Q: The target is a DUF6694 family lipoprotein from Alcanivorax.

Target sequence: MKGCVRLLFMMVALWLAGCAGPRIDGTSEESLLQTIDQVRASLPEDLHSQFNEALMLVAFSQIGQEYVAATSPEELAAAAEQVRSGLDSLSANQILRQARAIRAREQKMKSRESHRETP

Starting minibinder: MNIIQKFNFLMGLAAKAVEAKENGDKKALREVKYDAIRFYEELIEEDNEDDETILEQIEKLIETI

Computed backbone of the complex, before any changes:
Amino acid sequence: MKGCVRLLFMMVALWLAGCAGPRIDGTSEESLLQTIDQVRASLPEDLHSQFNEALMLVAFSQIGQEYVAATSPEELAAAAEQVRSGLDSLSANQILRQARAIRAREQKMKSRESHRETP
Amino acid sequence: MNIIQKFNFLMGLAAKAVEAKENGDKKALREVKYDAIRFYEELIEEDNEDDETILEQIEKLIETI
Repeated sequence: MKGCVRLLFMMVALWLAGCAGPRIDGTSEESLLQTIDQVRASLPEDLHSQFNEALMLVAFSQIGQEYVAATSPEELAAAAEQVRSGLDSLSANQILRQARAIRAREQKMKSRESHRETP
Repeated sequence: MNIIQKFNFLMGLAAKAVEAKENGDKKALREVKYDAIRFYEELIEEDNEDDETILEQIEKLIETI
């Protein structure tokens, strides 16, 4: 059942949605792992290392530090779901942008704690 | 080990720590701590620039255990 009309419709739909590039599918662990590879591959190779670090920064920002303090399987399972949900639907550029924002917020907090902003 | 395998390994260590805490198994918790320290040391030796966040999270796990 491979009609030319179905193929053409699929190609047009991909063009309209594909302008944003591939996105993370966080609806399952398997789809998450597969689409992470696809999303990373959408970047030039010289950005793959930066993407890997950005991905980790964004992933852990979804759950904060509470996953290390978890005392029950339910708490840890909730943290894992938050990671998948928070990554879901993100493109490579969105992940890079979010990581940049997280780093900027962390630098602001460090500057305020040091009080070096007051001459 | 790729970055996803590192993430999964760390989450596996966290799961073992949760189980040990729930069971009151101090020996198992010490074993998780040693495994986390070994993992940390292996990543430091590998010296990949994209491991910064993973290394920080291993440190936090070790400190919590």

A: All structures and binding outcomes here are computed predictions, with no experiment behind them.

Q: Would V to I at position 18, with D to N at position 50, hurt how this binder sticks to the target?

A: Yes, it's predicted to hurt badly. In the starting binder, V18 in helix 1 rests against target A70, S72 and P73, while loop residue D50 hydrogen-bonds to target N52. The variant has no reliable pose, so neither the added bulk nor the lost charge can be singled out. The starting design remains the template, the one each new design builds on.

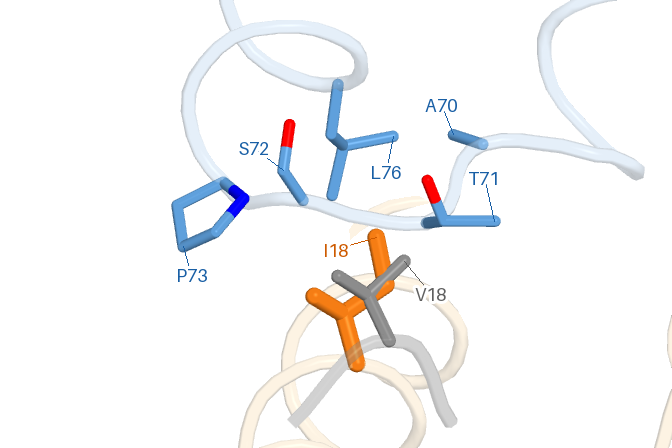
V to I at position 18, with the old side chain gray, the new one orange and target residues, including A70, S72 and P73, blue. These views use one predicted model apiece and draw its polar contacts as dashes; a bond that most other predictions lack is treated as absent in the text.

Q: Does I to Y at position 3, with E to K at position 52, compromise binding?

A: Yes, predicted binding is severely compromised. Binder I3 in helix 1 touches target N52 and M56, and binder E52 in helix 3 lies near the like-charged target E53. Lysine might seem a better neighbor there, but the variant cannot be placed with confidence, leaving the cause open.

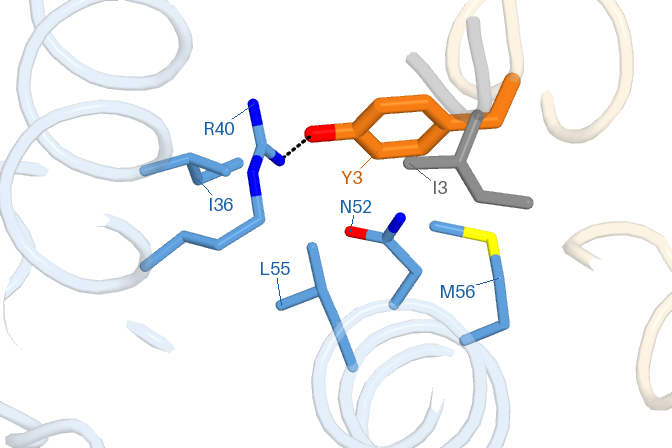
I to Y at position 3, with target I36, N52 and M56.

Q: Does binding rise after I to R at position 3 and D to S at position 50?

A: No, it is predicted to fall sharply, and no dependable pose emerges. Arginine puts a charge where isoleucine meets the nonpolar target M56, and serine may not reach target N52 as aspartate does. Either could be responsible.

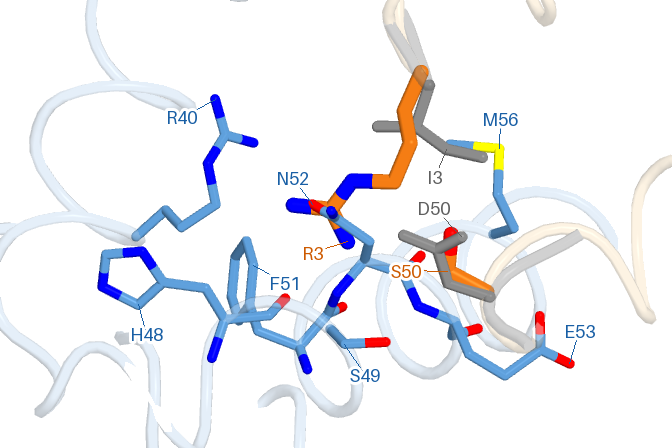
I to R at position 3 and D to S at position 50, laid onto the template's pose, with target S49, N52 and M56.

Q: Does K to R at position 21 impair binding?

A: No, it improves predicted binding, and this becomes the template. Both side chains only graze target V68 and A70 from helix 1, so the contacts don't explain the gain.

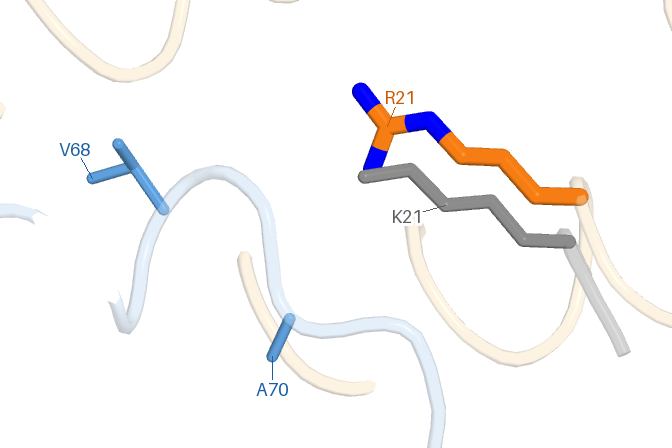
K to R at position 21, with target V68 and A70.

Q: Would L to R at position 61 be expected to raise or lower binding?

A: Lower it greatly, most likely. Binder L61 in helix 3 lies against target V68, and the arginine variant finds no convincing pose. A long, charged side chain probably suits that small hydrophobic contact poorly.

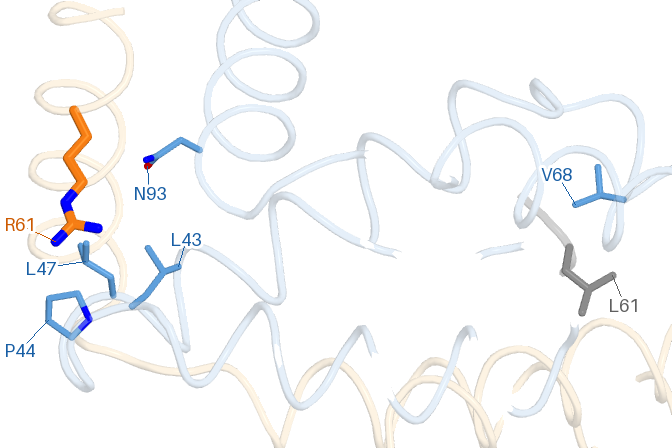
L to R at position 61, laid onto the template's pose, with target residues including V68.

Q: Would K to L at position 60, with T to S at position 64, hurt binding?

A: No, it's actually predicted to help, and both helix 3 substitutions enter the template. Leucine keeps lysine's contact with target Q65. Serine touches target V68 as threonine does, but adds a hydrogen bond to its backbone, and binder R21 gains one to the same residue's backbone. Those bonds may explain the gain, though neither substitution is isolated.

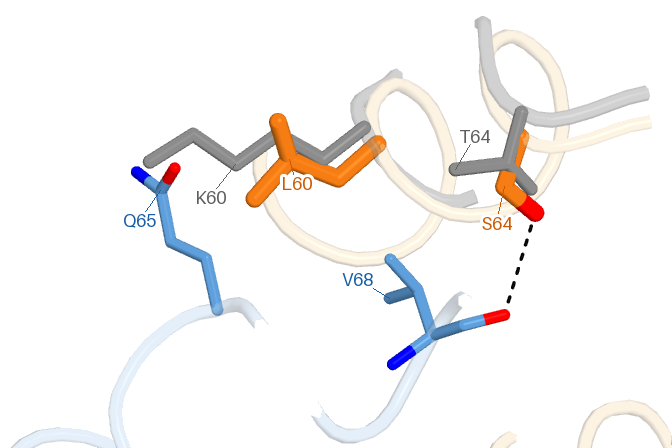
K to L at position 60 and T to S at position 64, with target Q65 and V68.

Q: Does D to N at position 50, with E to I at position 52, compromise binding relative to the template?

A: Yes, in the prediction it does. Binder N50 hydrogen-bonds to target S49, but gives up aspartate's bond to target N52 and its packing against target N52 and E53. Binder I52 removes a like-charge pairing, yet hardly reaches target E53. The lost loop contacts may outweigh both that relief and a new contact between binder L60 and target V68.

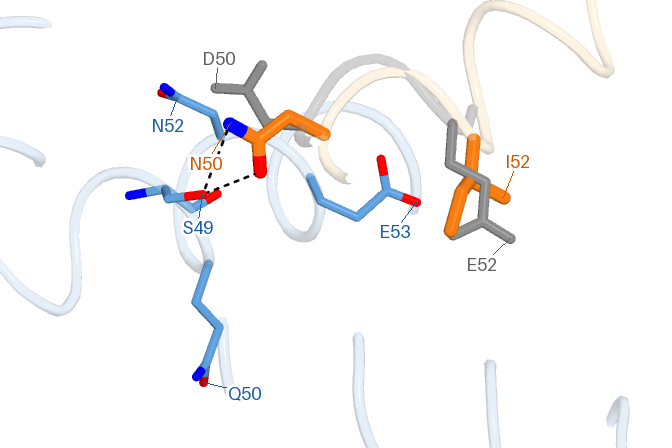
D to N at position 50 and E to I at position 52, with target S49, N52 and E53.

Q: Does binding rise after L to Y at position 61?

A: No, modelled binding falls steeply. Tyrosine keeps leucine's contact with target V68 and adds target Y67, and binder I3 and L10 also gain contacts. However, binder R21 loses a hydrogen bond to the backbone of target A70, and binder D50 and I54 part from target E53 and M56, respectively. The larger ring seems to shift the binder at a cost elsewhere.

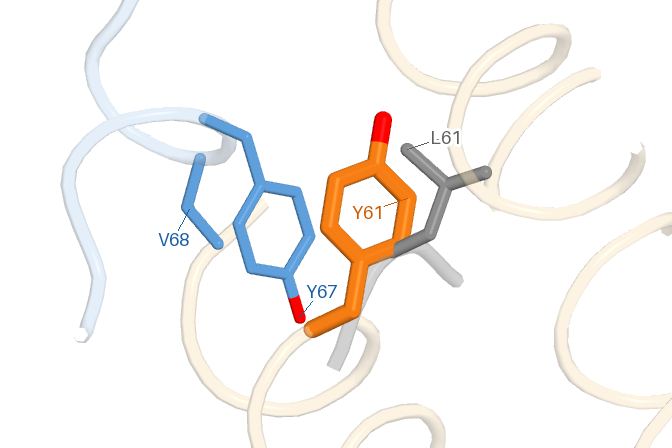
L to Y at position 61, with target Y67 and V68.

Q: Does R to L at position 21 impair binding?

A: Yes, predicted binding is heavily impaired, with no trustworthy pose. In the template, R21 hydrogen-bonds to the backbone of target V68 and A70. Leucine's side chain cannot make such bonds, which probably removes an anchor for helix 1.

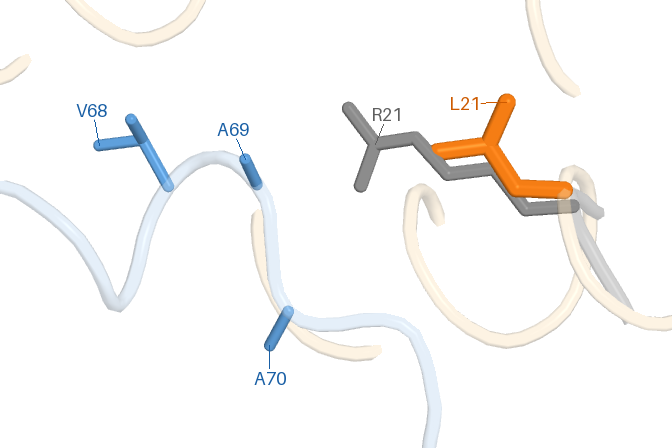
R to L at position 21, laid onto the template's pose, with target V68, A69 and A70.

Q: Would V to A at position 18 be expected to raise or lower binding?

A: Raise it, most likely, and alanine joins the template. It keeps valine's contacts with target A70 and S72 but loses target P73. Nearby, binder A15 now reaches target L76, binder R21 meets target T71, and binder E22 moves from target P73 to S72. A smaller side chain appears to let helix 1 settle closer to this target loop.

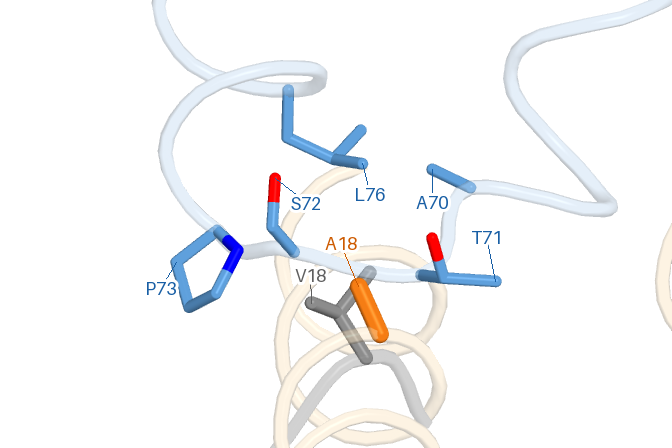
V to A at position 18, with target A70, T71, S72 and P73.

Q: Would F to Y at position 7 hurt how the binder sticks?

A: Yes, it's predicted to hurt a great deal. Binder F7 in helix 1 nestles among target M56, F60 and V83. Tyrosine keeps the first two but loses V83, and binder A15, E49 and S64 lose packing too. Its hydroxyl is probably hard to accommodate in such nonpolar surroundings.

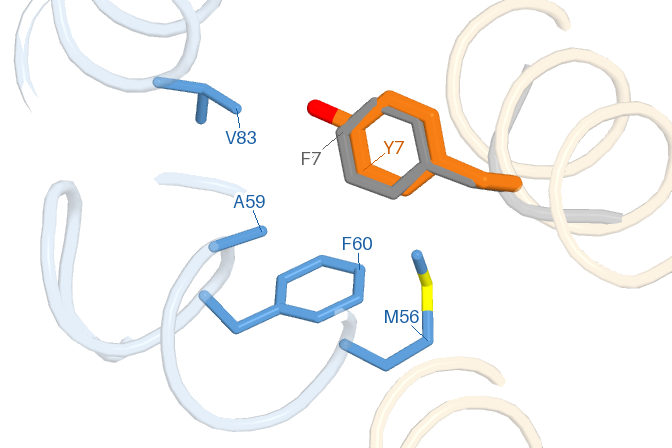
F to Y at position 7, with target M56, F60 and V83.

Q: Does A to V at position 18, with L to E at position 60, compromise binding?

A: Yes, computed binding is far worse. Valine adds target T71 to alanine's contacts, but binder A15, R21 and E22 lose their packing against target L76, T71 and S72, as though helix 1 were nudged away. Glutamate still touches target Q65, as leucine does, and its share of the loss is unclear.

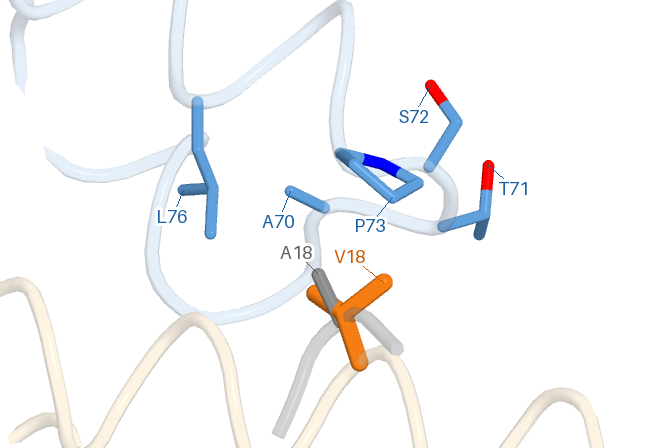
A to V at position 18, with target A70, T71, S72 and L76.

Q: Does binding rise after I to M at position 4 and A to S at position 15?

A: Yes, it is predicted to rise, and both helix 1 substitutions carry forward. In the template, I4 touches only target I36, whereas the longer, flexible methionine also reaches target L33. Serine keeps alanine's contact with target L76. The wider hydrophobic contact is a plausible reason, but the gain belongs to the pair.

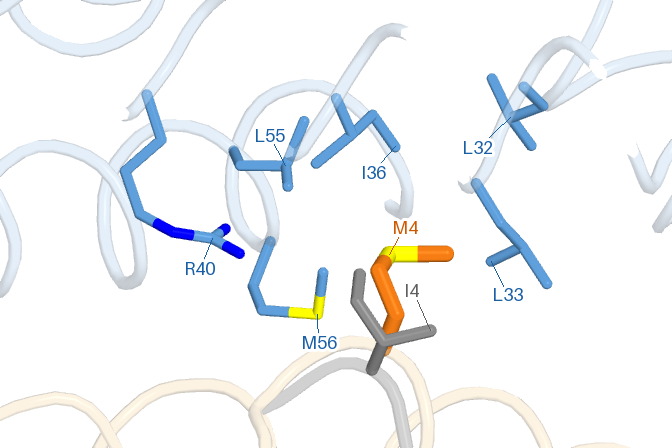
I to M at position 4, with target L33 and I36.

Q: Does S to V at position 64 impair binding?

A: No, predicted binding is about the same, and the template keeps serine. Valine still lies against target V68 but cannot make the side-chain hydrogen bond to its backbone. That bond seems dispensable, or nonpolar packing makes up for it.

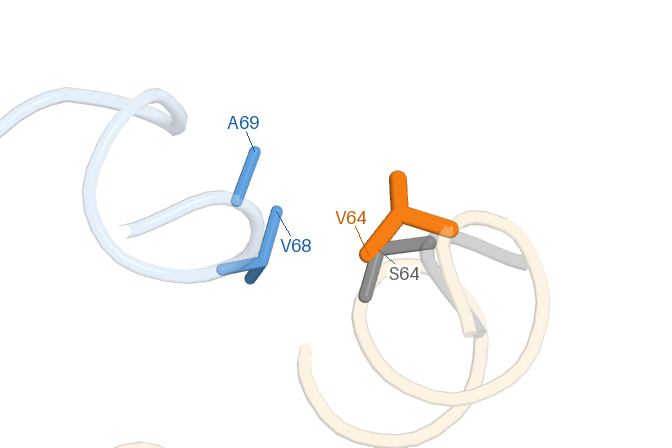
S to V at position 64, with target V68 and A69.

Q: Would E to S at position 49, with I to K at position 54, be expected to raise or lower binding?

A: Lower it by a wide margin, most likely. Binder loop residue E49 hydrogen-bonds to target S49, and binder I54 in helix 3 presses against target M56 and F60. The variant has no reliable pose. Burying lysine's charge on that hydrophobic patch is a likely problem, though the loop substitution may contribute.

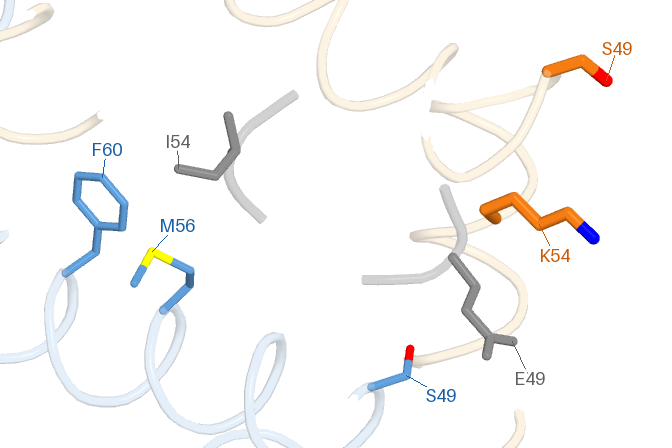
E to S at position 49 and I to K at position 54, laid onto the template's pose, with target S49, M56 and F60.

Q: Would A to V at position 18, on its own, hurt binding?

A: Yes, it's predicted to hurt. Valine trades alanine's contact with target T71 for target P73. Binder E22 and D50 gain contacts, but binder S15, E19 and R21 lose theirs with target L76, P73 and T71. This again suggests that the branched side chain keeps its neighbors from fitting closely.

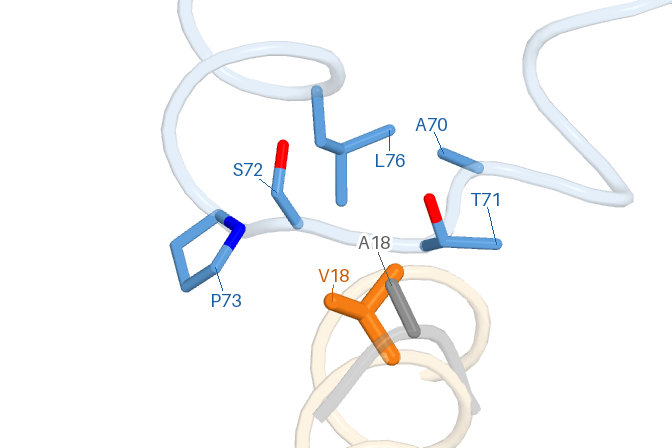
A to V at position 18, with target T71, S72, P73 and L76.

Q: Does S to K at position 15, with E to Q at position 22, compromise binding?

A: No, it roughly matches the template in the prediction, so the template stays. Both sit in helix 1. Lysine keeps serine's contact with target L76 and adds target P73, while glutamine stays against target S72 and removes a like-charge pairing with target E74. These apparent advantages bring no clear net gain.

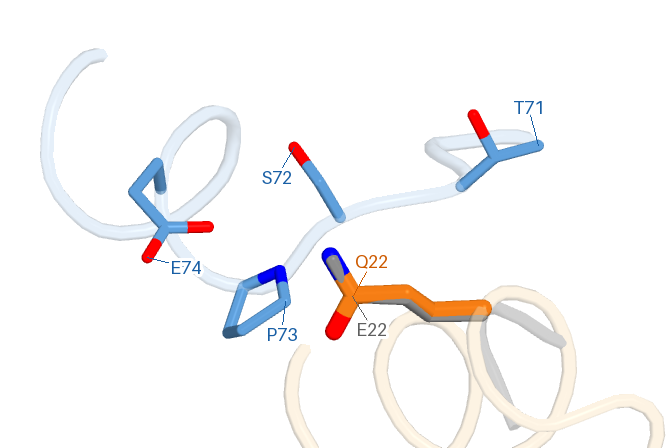
E to Q at position 22, with target S72, P73 and E74.

Q: Which design is best overall?

A: It is the one carrying I to M at position 4, A to S at 15, V to A at 18, K to R at 21, K to L at 60 and T to S at 64. Its predicted binding is far better than the starting design's, and its interface is modelled with confidence.

Final sequence: MNIMQKFNFLMGLASKAAEARENGDKKALREVKYDAIRFYEELIEEDNEDDETILEQIELLIESI

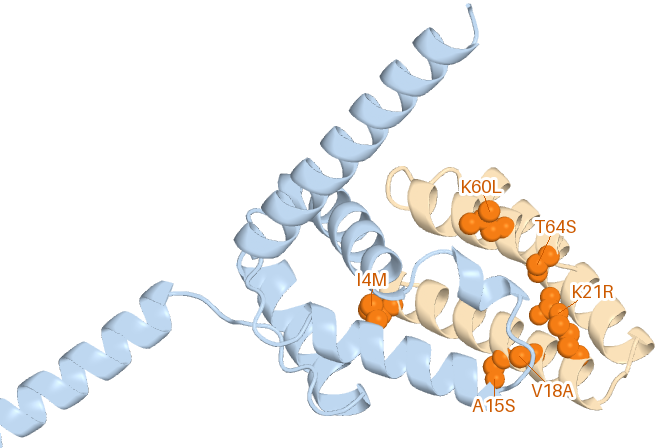
The whole final complex, with the target pale blue, the binder pale orange and side chains that differ from the start as orange spheres.

Q: What does this target want from a binder?

A: The predictions favor a nonpolar center, with binder F7 and I54 against target M56 and F60, flanked by binder I3 and M4. Even an added hydroxyl at position 7 is costly. Against target V68, binder position 61 does much better with leucine than with a charged arginine or a bulky tyrosine.

At the target loop from A70 to S72, they favor a small alanine at binder position 18 and an arginine at 21 that can hydrogen-bond to the target backbone. Binder positions 15, 22 and 64 look more tolerant.

Keeping binder I3, D50, I54 and L60 is prudent, since every design replacing them fares worse, although always alongside another substitution. Above all, the predictions argue against polarity in the hydrophobic center and bulk at position 18, and they show no net reward for the designs that remove like-charge pairings at binder positions 22 or 52.